# Substitutions in a minibinder against a Bacteroidota pyrophosphokinase

The starting design is a helical minibinder of 89 residues, set against 2-amino-4-hydroxy-6-hydroxymethyldihydropteridine pyrophosphokinase from Bacteroidota.

Target sequence: MNDLILHIGSNIGDREENLSTCLRLLNIHCGEIINTSGIYATEAWGIKDQPEFLNQAIHLKSYQSPEDILKNIQKIECIIGKEKEFHWGPRRIDIDIIFYGKEIIETDSLVIPHPMMQKRAFVLLPLMDIIPDFIHPLLDVSIRKLTEDCMDSSYAHKIIVDPVI

Starting design: QRERERLGISEEEYEKARAFVRELYEDYLSEEEIEERFQNLLERRQRVRERAAKLESAEEFFEFMETLSRSAFERIVPSEIFEEVEREQ

Backbone model:
Amino acid sequence: MNDLILHIGSNIGDREENLSTCLRLLNIHCGEIINTSGIYATEAWGIKDQPEFLNQAIHLKSYQSPEDILKNIQKIECIIGKEKEFHWGPRRIDIDIIFYGKEIIETDSLVIPHPMMQKRAFVLLPLMDIIPDFIHPLLDVSIRKLTEDCMDSSYAHKIIVDPVI
Amino acid sequence: QRERERLGISEEEYEKARAFVRELYEDYLSEEEIEERFQNLLERRQRVRERAAKLESAEEFFEFMETLSRSAFERIVPSEIFEEVEREQ
């Protein structure tokens, strides 16, 4: 059984519902969710009419291979939806594999750890909620250190899922 | 060895890939490690390009690209190739 670390994001449709549905489908098709981060909004810079991305990190325990995980997350992305007019168009949900235990995997179809995670505050901040002391298997530093080093000036803030009425 | 010439890519593509890999890892990896990862990236890009060239349509190309993880896609397929295939639709 392996530690699977995912990032999920949504900026189209009912974004909170997309994340919630994604969690349910991940728990059915990929593994047992053992922890989730808070939800972090990345503000759409200079675009008032665009909704922010909502971002979340998820820790699962799974018996599946990295390749089977990839197939299943792609199915989940299709179930929740994507724009039909473009094969590479916007999706209602994006699911990225960040870590698969301590493995370093670089095949034609799959790169783990995610090669750009250390440059993305919207990935690192949710990870700080769940695995701050985990040592990146390639870069050999903690998530906390990567977060301290990150020069991504993009605005990101944690949101309250159940706002007071 | 001129790996650029062996792989048949433009000087611009070669230097963009080098800068990309260096920016990702320069704070954490040695120069030798960075060069190794850069060469691996170039070879993966070439293999993906060769597989894509065997496809008979833009639809087959996009179906193939949808089998890649987002992290693999962002590292392997230059945006210019993606745009060119889309235009031919």

The binder's helix 2 and the following loop lie along target P115, M116, L138 and L139. Arginines on helix 3 pair with target E106 and D108, while helix 4 meets target H87 and W88. The next loop runs beside target S109 into helix 5, where binder R70 reaches target E77, D94 and D96.

Every structure and every effect on binding described here comes from computational prediction, not measurement. Each trial makes substitutions in the binder and is compared with the running best, initially the starting design.

## Trial 1: L29Y and R37A

L to Y at position 29 changes a residue resting on target L139. R to A at position 37 replaces a salt bridge partner of target E106 that also lies against L138.

After these substitutions, the binder is predicted to show a large loss in affinity relative to the running best. No reliable pose emerges. Alanine cannot keep the salt bridge, and tyrosine may crowd its site, but their effects cannot be separated.

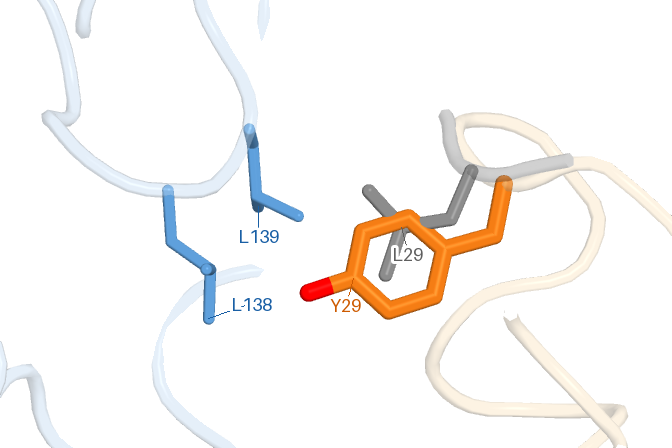
L29Y near target L138 and L139, with the old side chain gray, the new one orange and target residues blue. In every panel, a dashed line is a polar contact in that particular model; only those that persist from model to model count as bonds in the text.

## Trial 2: R44N and L68E

R to N at position 44 replaces another salt bridge partner of target E106. L to E at position 68 changes a residue that leans on target S109 and makes a backbone hydrogen bond with Q74.

Think of this pair as a predicted downgrade to binding. The pose shifts: N44 bonds to the backbone of target T107 and touches D108, while E68 finds no lasting partner. Trading leucine's packing for a charge may be the cost.

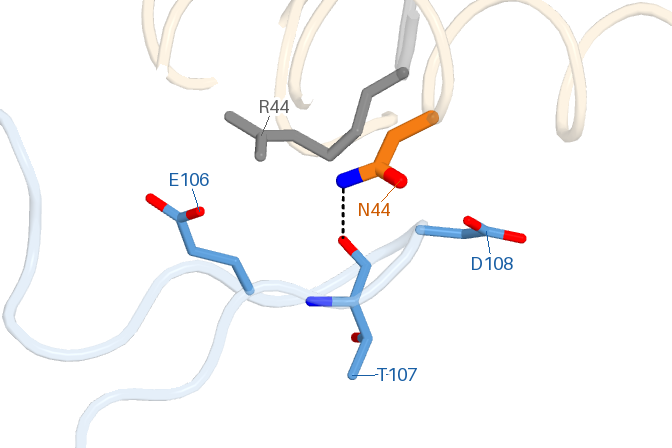
R44N beside target E106, T107 and D108.

## Trial 3: E66I and L68E

E to I at position 66 alters a residue hydrogen-bonded to target H87 and Q74. L to E at position 68 again replaces the leucine on target S109.

Following these substitutions, predicted binding is reduced. Both new residues only graze the target, and binder S69 loses its backbone bond to target S109. The repeated loss casts suspicion on E68, though it is never tested alone.

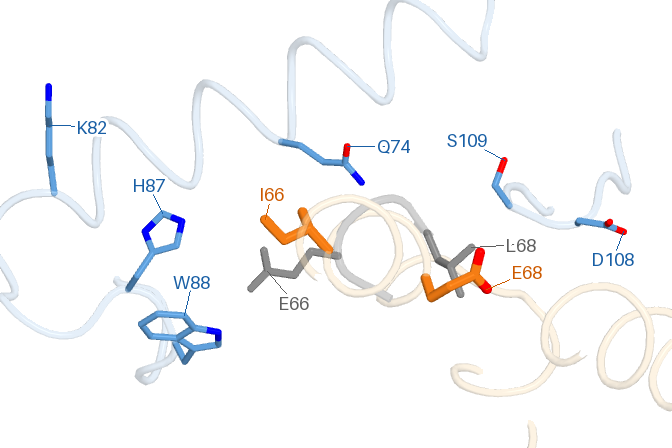
E66I and L68E near target Q74, H87, W88 and S109.

## Trial 4: Y28L and S69N

Y to L at position 28 replaces a ring that covers target L139, V141 and L146 and bonds to D149. S to N at position 69 enlarges a residue nestled against target L70 and L110 and hydrogen-bonded to S109.

With this pair, expected affinity falls sharply. L28 reaches only target L139, and N69 keeps only the backbone bond to S109. Leucine probably offers too little reach, and asparagine may fit poorly where serine sat.

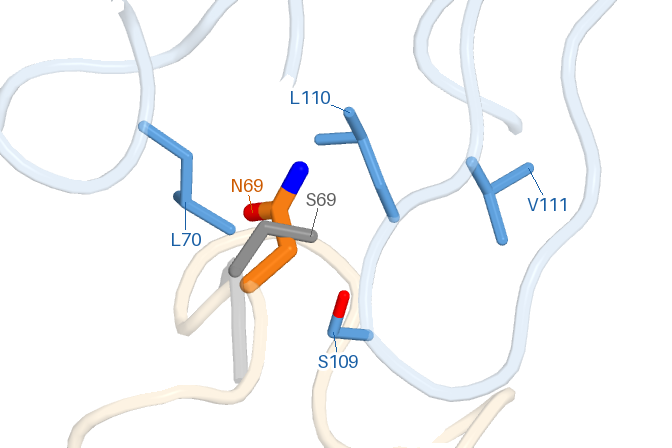
S69N among target L70, S109, L110 and V111.

## Trial 5: E23S and V48L

E to S at position 23 changes a residue with a backbone hydrogen bond to target K119. V to L at position 48 lengthens one that just brushes target D108.

Think of these as an upgrade to predicted binding. S23 keeps the bond, and L48 now rests against target D108, so the extra reach may help. Both substitutions carry forward in the new running best.

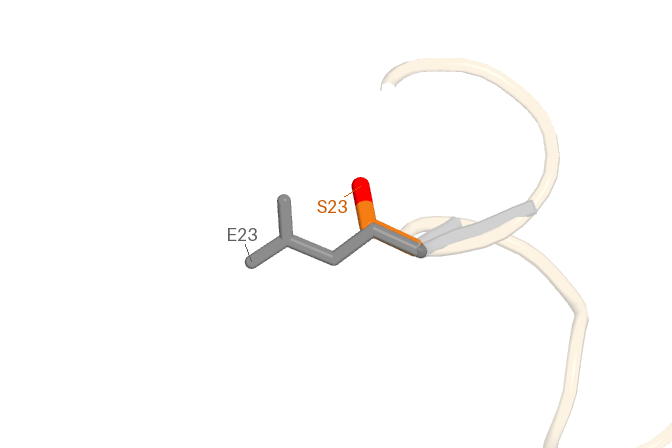
E23S, with no target residue near enough to draw.

## Trial 6: L29K and R70K

L to K at position 29 puts a charge where leucine meets target L139. R to K at position 70 changes the partner of target E77, D94 and D96.

Following this pair, modelled binding is essentially unaltered, and the running best stays. K70 keeps only the salt bridge to target E77, while K29 gains one to D140 and bonds to the backbone of L138. Gain and loss may cancel.

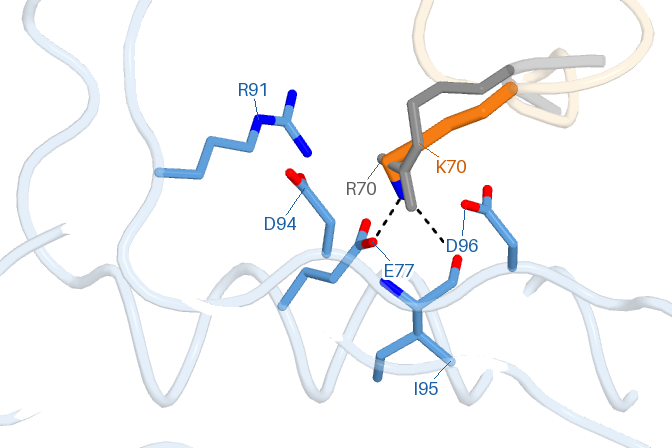
R70K among target E77, R91, D94 and D96.

## Trial 7: S23E, T67S, I76Y and V85Y

S to E at position 23 restores the original residue beside target K119. T to S at position 67 trims one grazing target L70, Q74 and S109. I to Y at position 76 and V to Y at position 85 replace residues with no persistent contact in the running best.

After these substitutions, the binder is expected to gain affinity. Y76 lies against target D108 and V111, and Y85 against H87, while positions 23 and 67 behave as before. The rings plausibly bridge gaps that smaller side chains leave open. All four carry forward.

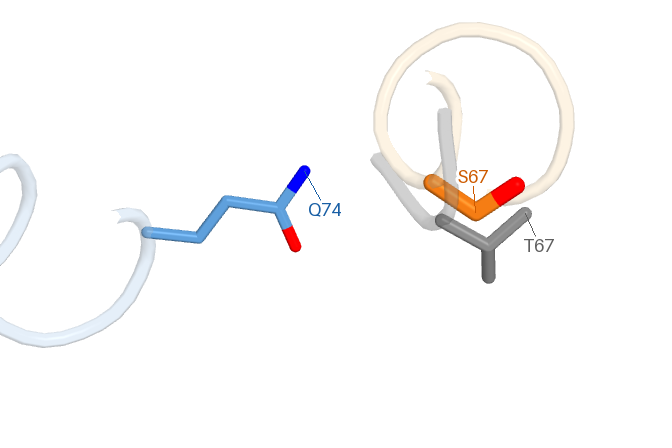
T67S near target Q74.

## Trial 8: Y28G, R47K, R70S and E86L

Y to G at position 28 removes the ring on target L139, V141 and L146. R to K at position 47 changes a partner of target D108, and R to S at position 70 changes the partner of E77, D94 and D96. E to L at position 86 alters a residue without steady contact.

Think of this set as a severe predicted downgrade. The binder has no dependable placement, probably because hydrophobic packing and charge pairing are stripped away together.

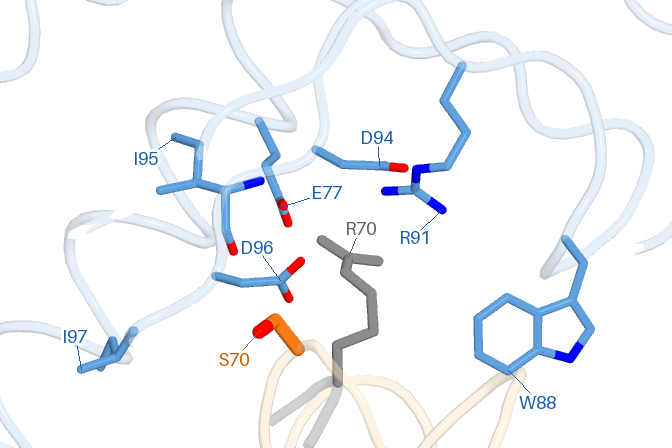
R70S laid onto the earlier pose, near target E77, D94 and D96.

## Trial 9: Y25F, R37L, S69R and E74L

Y to F at position 25 changes a ring on target L138 and L139. R to L at position 37 and E to L at position 74 replace the salt bridge partners of target E106 and R120, respectively. S to R at position 69 adds bulk beside target L70 and L110.

Following these substitutions, predicted binding is greatly reduced, and the pose is uncertain. Leucines cannot pair with charges, and arginine may be too large for serine's site.

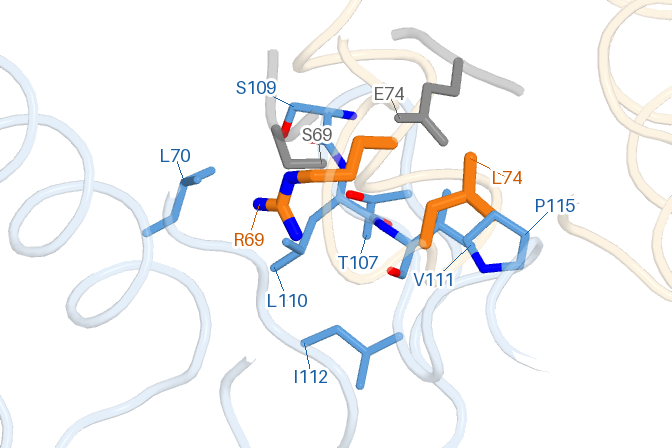
S69R and E74L laid onto the earlier pose, near target L70, S109, L110 and P115.

## Trial 10: L24A, Y28S, R37K and E74R

L to A at position 24 and Y to S at position 28 shrink residues lying on target M116 and around L139, respectively. R to K at position 37 keeps the charge facing target E106, while E to R at position 74 reverses the one facing R120.

After this set, the binder shows a steep loss in computed affinity, with no trustworthy pose. Lost packing and repulsion from target R120 are both plausible causes.

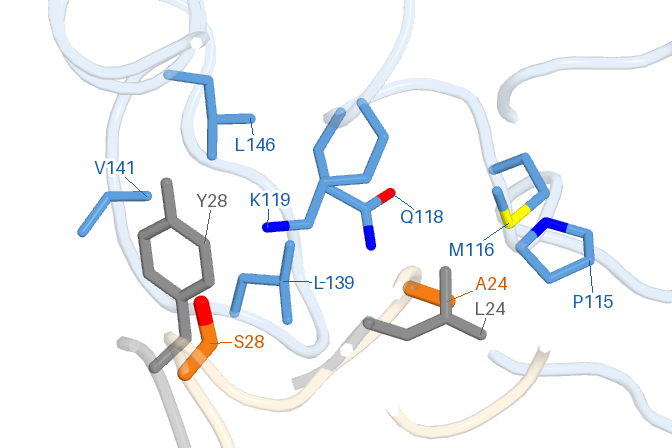
L24A and Y28S near target M116, L139, V141 and L146.

## Trial 11: E23Y and L68I

E to Y at position 23 puts a ring by target K119. L to I at position 68 reshapes the residue touching target S109 and Q74.

Think of the pair as a downgrade in predicted binding. Y23 keeps its bond and adds packing on target K119. I68 still meets target S109 but loses the bond to Q74, perhaps because branching near the backbone suits this loop poorly.

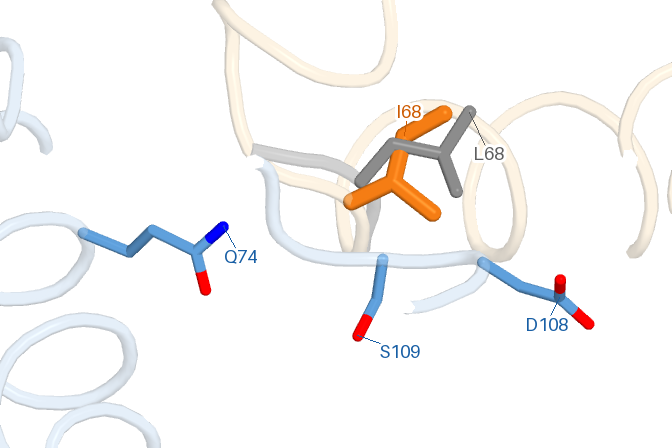
L68I near target Q74, D108 and S109.

## Trial 12: L24V and E66D

L to V at position 24 shortens a residue that touches target M116 and bonds to Q118. E to D at position 66 shortens one that now only skims target Q74.

Following these substitutions, expected binding is reduced. Yet V24 keeps its contacts, and D66 forms hydrogen bonds with target Q74, H87 and W88. The contacts do not explain the loss.

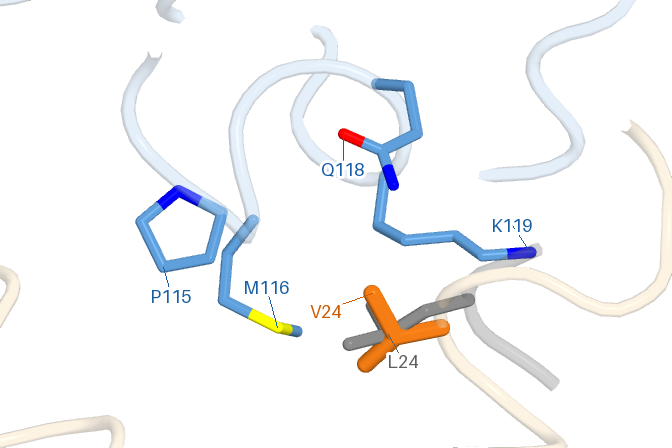
L24V near target P115, M116, Q118 and K119.

## Trial 13: L24I and S69A

L to I at position 24 reshapes the residue on target M116. S to A at position 69 removes a hydroxyl bonded to the backbone of target S109.

After this pair, predicted affinity is about level with the running best, which stays. I24 moves its packing to target P115. A69 still fits against target L70 and L110 and keeps the backbone bond to S109. Alongside the asparagine and arginine variants, this suggests that small size matters more than the hydroxyl.

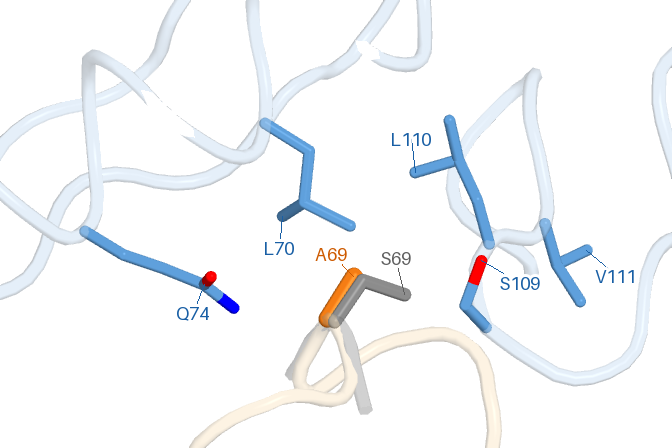
S69A among target L70, S109 and L110.

## Trial 14: S67H and R70I

S to H at position 67 enlarges a residue lightly touching target L70, Q74 and S109. R to I at position 70 removes the charge facing target E77, D94 and D96.

Think of these as a major downgrade to modelled binding. The binder shifts, and although H67 gains a backbone bond with target Q74, I70 hardly reaches the acids. They are probably left without a compensating charge.

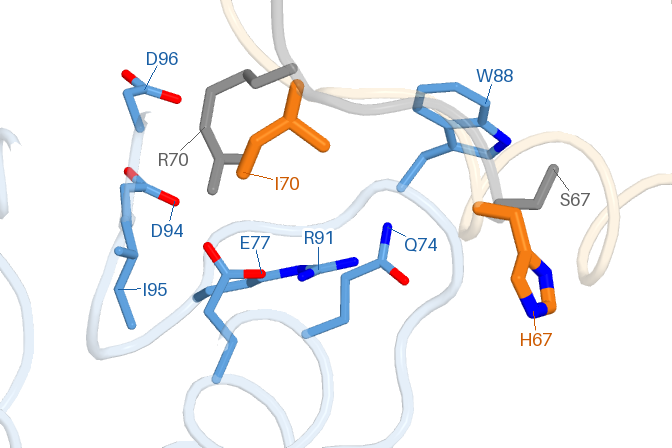
S67H and R70I near target Q74, E77, D94 and D96.

## Trial 15: R37P and R70L

R to P at position 37 replaces the helix 3 residue contacting target E106 and L138. R to L at position 70 again changes the partner of target E77, D94 and D96.

Following this pair, predicted binding is much reduced. P37 loses touch with the target and may distort its helix. L70 of the binder lies against target D94 and D96, but packing seems a poor replacement for salt bridges.

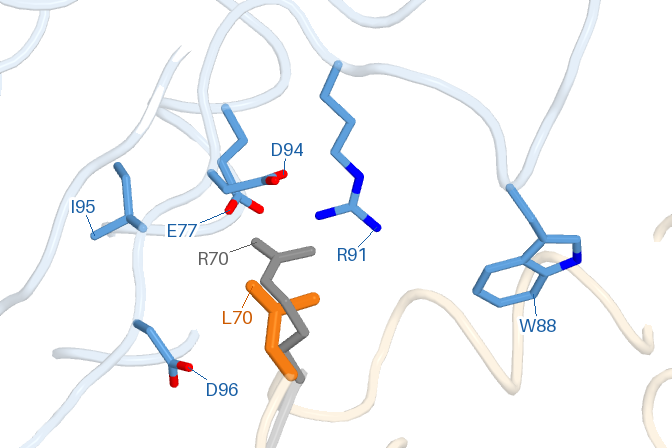
R70L among target E77, D94 and D96.

## Trial 16: R44N and Y85L

R to N at position 44 changes a residue now pairing with target D108, touching T107 and bonding to the backbone of E106. Y to L at position 85 removes the ring on target H87.

After these substitutions, the binder is expected to roughly match the running best, which stays. N44 bonds to the backbone of target E106 and D108, while L85 makes no lasting contact. Asparagine appears tolerable here, pointing further toward E68 as the trouble in trial 2.

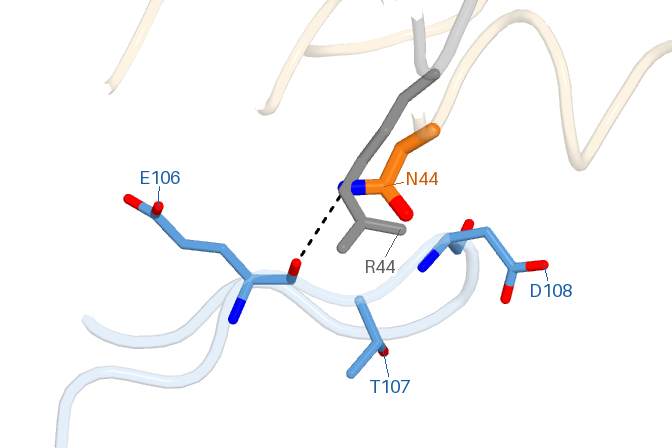
R44N beside target E106, T107 and D108.

## Trial 17: E23K and Y76I

E to K at position 23 reverses the charge near target K119. Y to I at position 76 takes away the ring on target D108 and V111.

Think of this pair as a predicted step down in binding. K23 keeps the backbone bond, but I76 loses contact. This fits a useful role for Y76, though repulsion between the lysines could contribute.

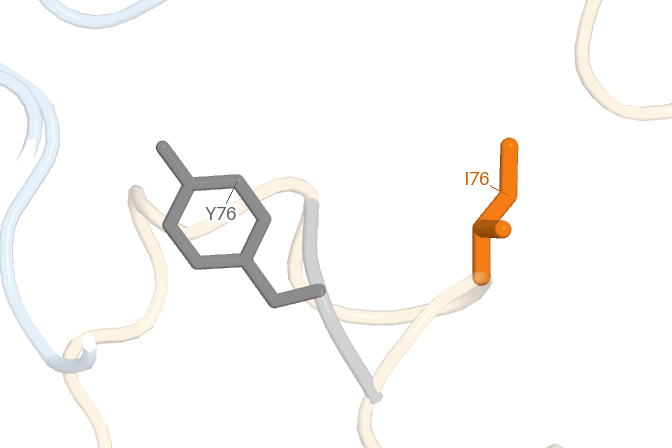
Y76I, with the old binder laid onto the new pose and no target residue near enough to draw.

## Trial 18: R75Q and Y85L

R to Q at position 75 removes a charge from a residue lying on target V111 and P115. Y to L at position 85 again replaces the ring on target H87.

Following these substitutions, predicted binding is enhanced, and both carry forward. Q75 keeps only target P115, and L85 has no steady partner. Elsewhere, binder M65 meets target W88, binder E74 meets M116, and binder Y76 bonds to the backbone of T107. Since L85 brought no gain in trial 16, Q75 is the likelier contributor, perhaps by letting its neighbors settle.

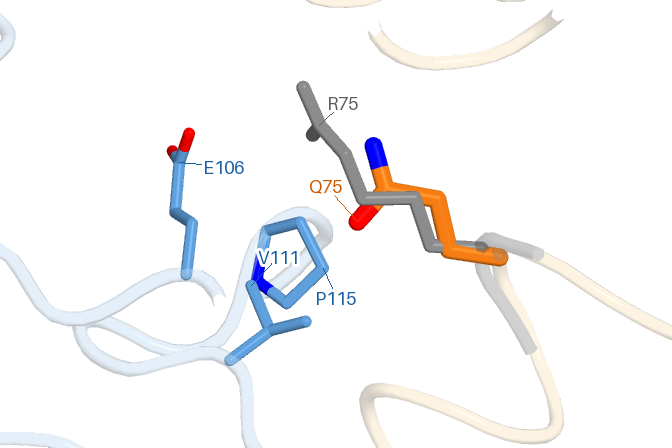
R75Q near target E106, V111 and P115.

## The resulting design

The best design overall comes from trial 18. It differs from the start by V48L, T67S, R75Q, I76Y and V85L, and is predicted to bind far better, with a confidently modelled interface.

Final sequence: QRERERLGISEEEYEKARAFVRELYEDYLSEEEIEERFQNLLERRQRLRERAAKLESAEEFFEFMESLSRSAFEQYVPSEIFEELEREQ

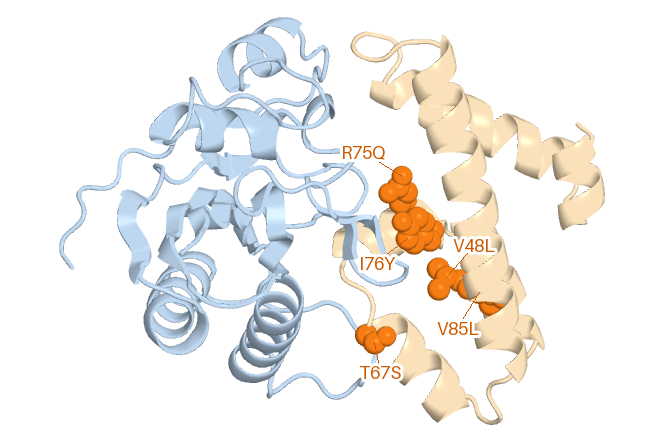
The whole final complex, with the target pale blue, the binder pale orange and side chains that differ from the start as orange spheres.

## What this target wants from a binder

Because substitutions come in groups, these preferences are inferences. The predictions favor a positive charge at binder position 70, facing target E77, D94 and D96. Arginine reaches the whole cluster, and lysine is tolerated alongside K29. They also favor keeping binder R37 against target E106 and L138, and binder E74 against target R120.

For packing, they favor tyrosine at position 28, spanning target L139, V141 and L146, and at position 76, over target D108 and V111. Leucine or isoleucine suits position 24, near target P115 and M116. The loop beside target S109 fares best with leucine at 68 and a small serine or alanine at 69. Glutamine appears to suit position 75, while 44 and 85 allow some variety.

The predictions argue against an uncharged residue at 70, a smaller one at 28, replacing R37, glutamate at 68 and bulk at 69.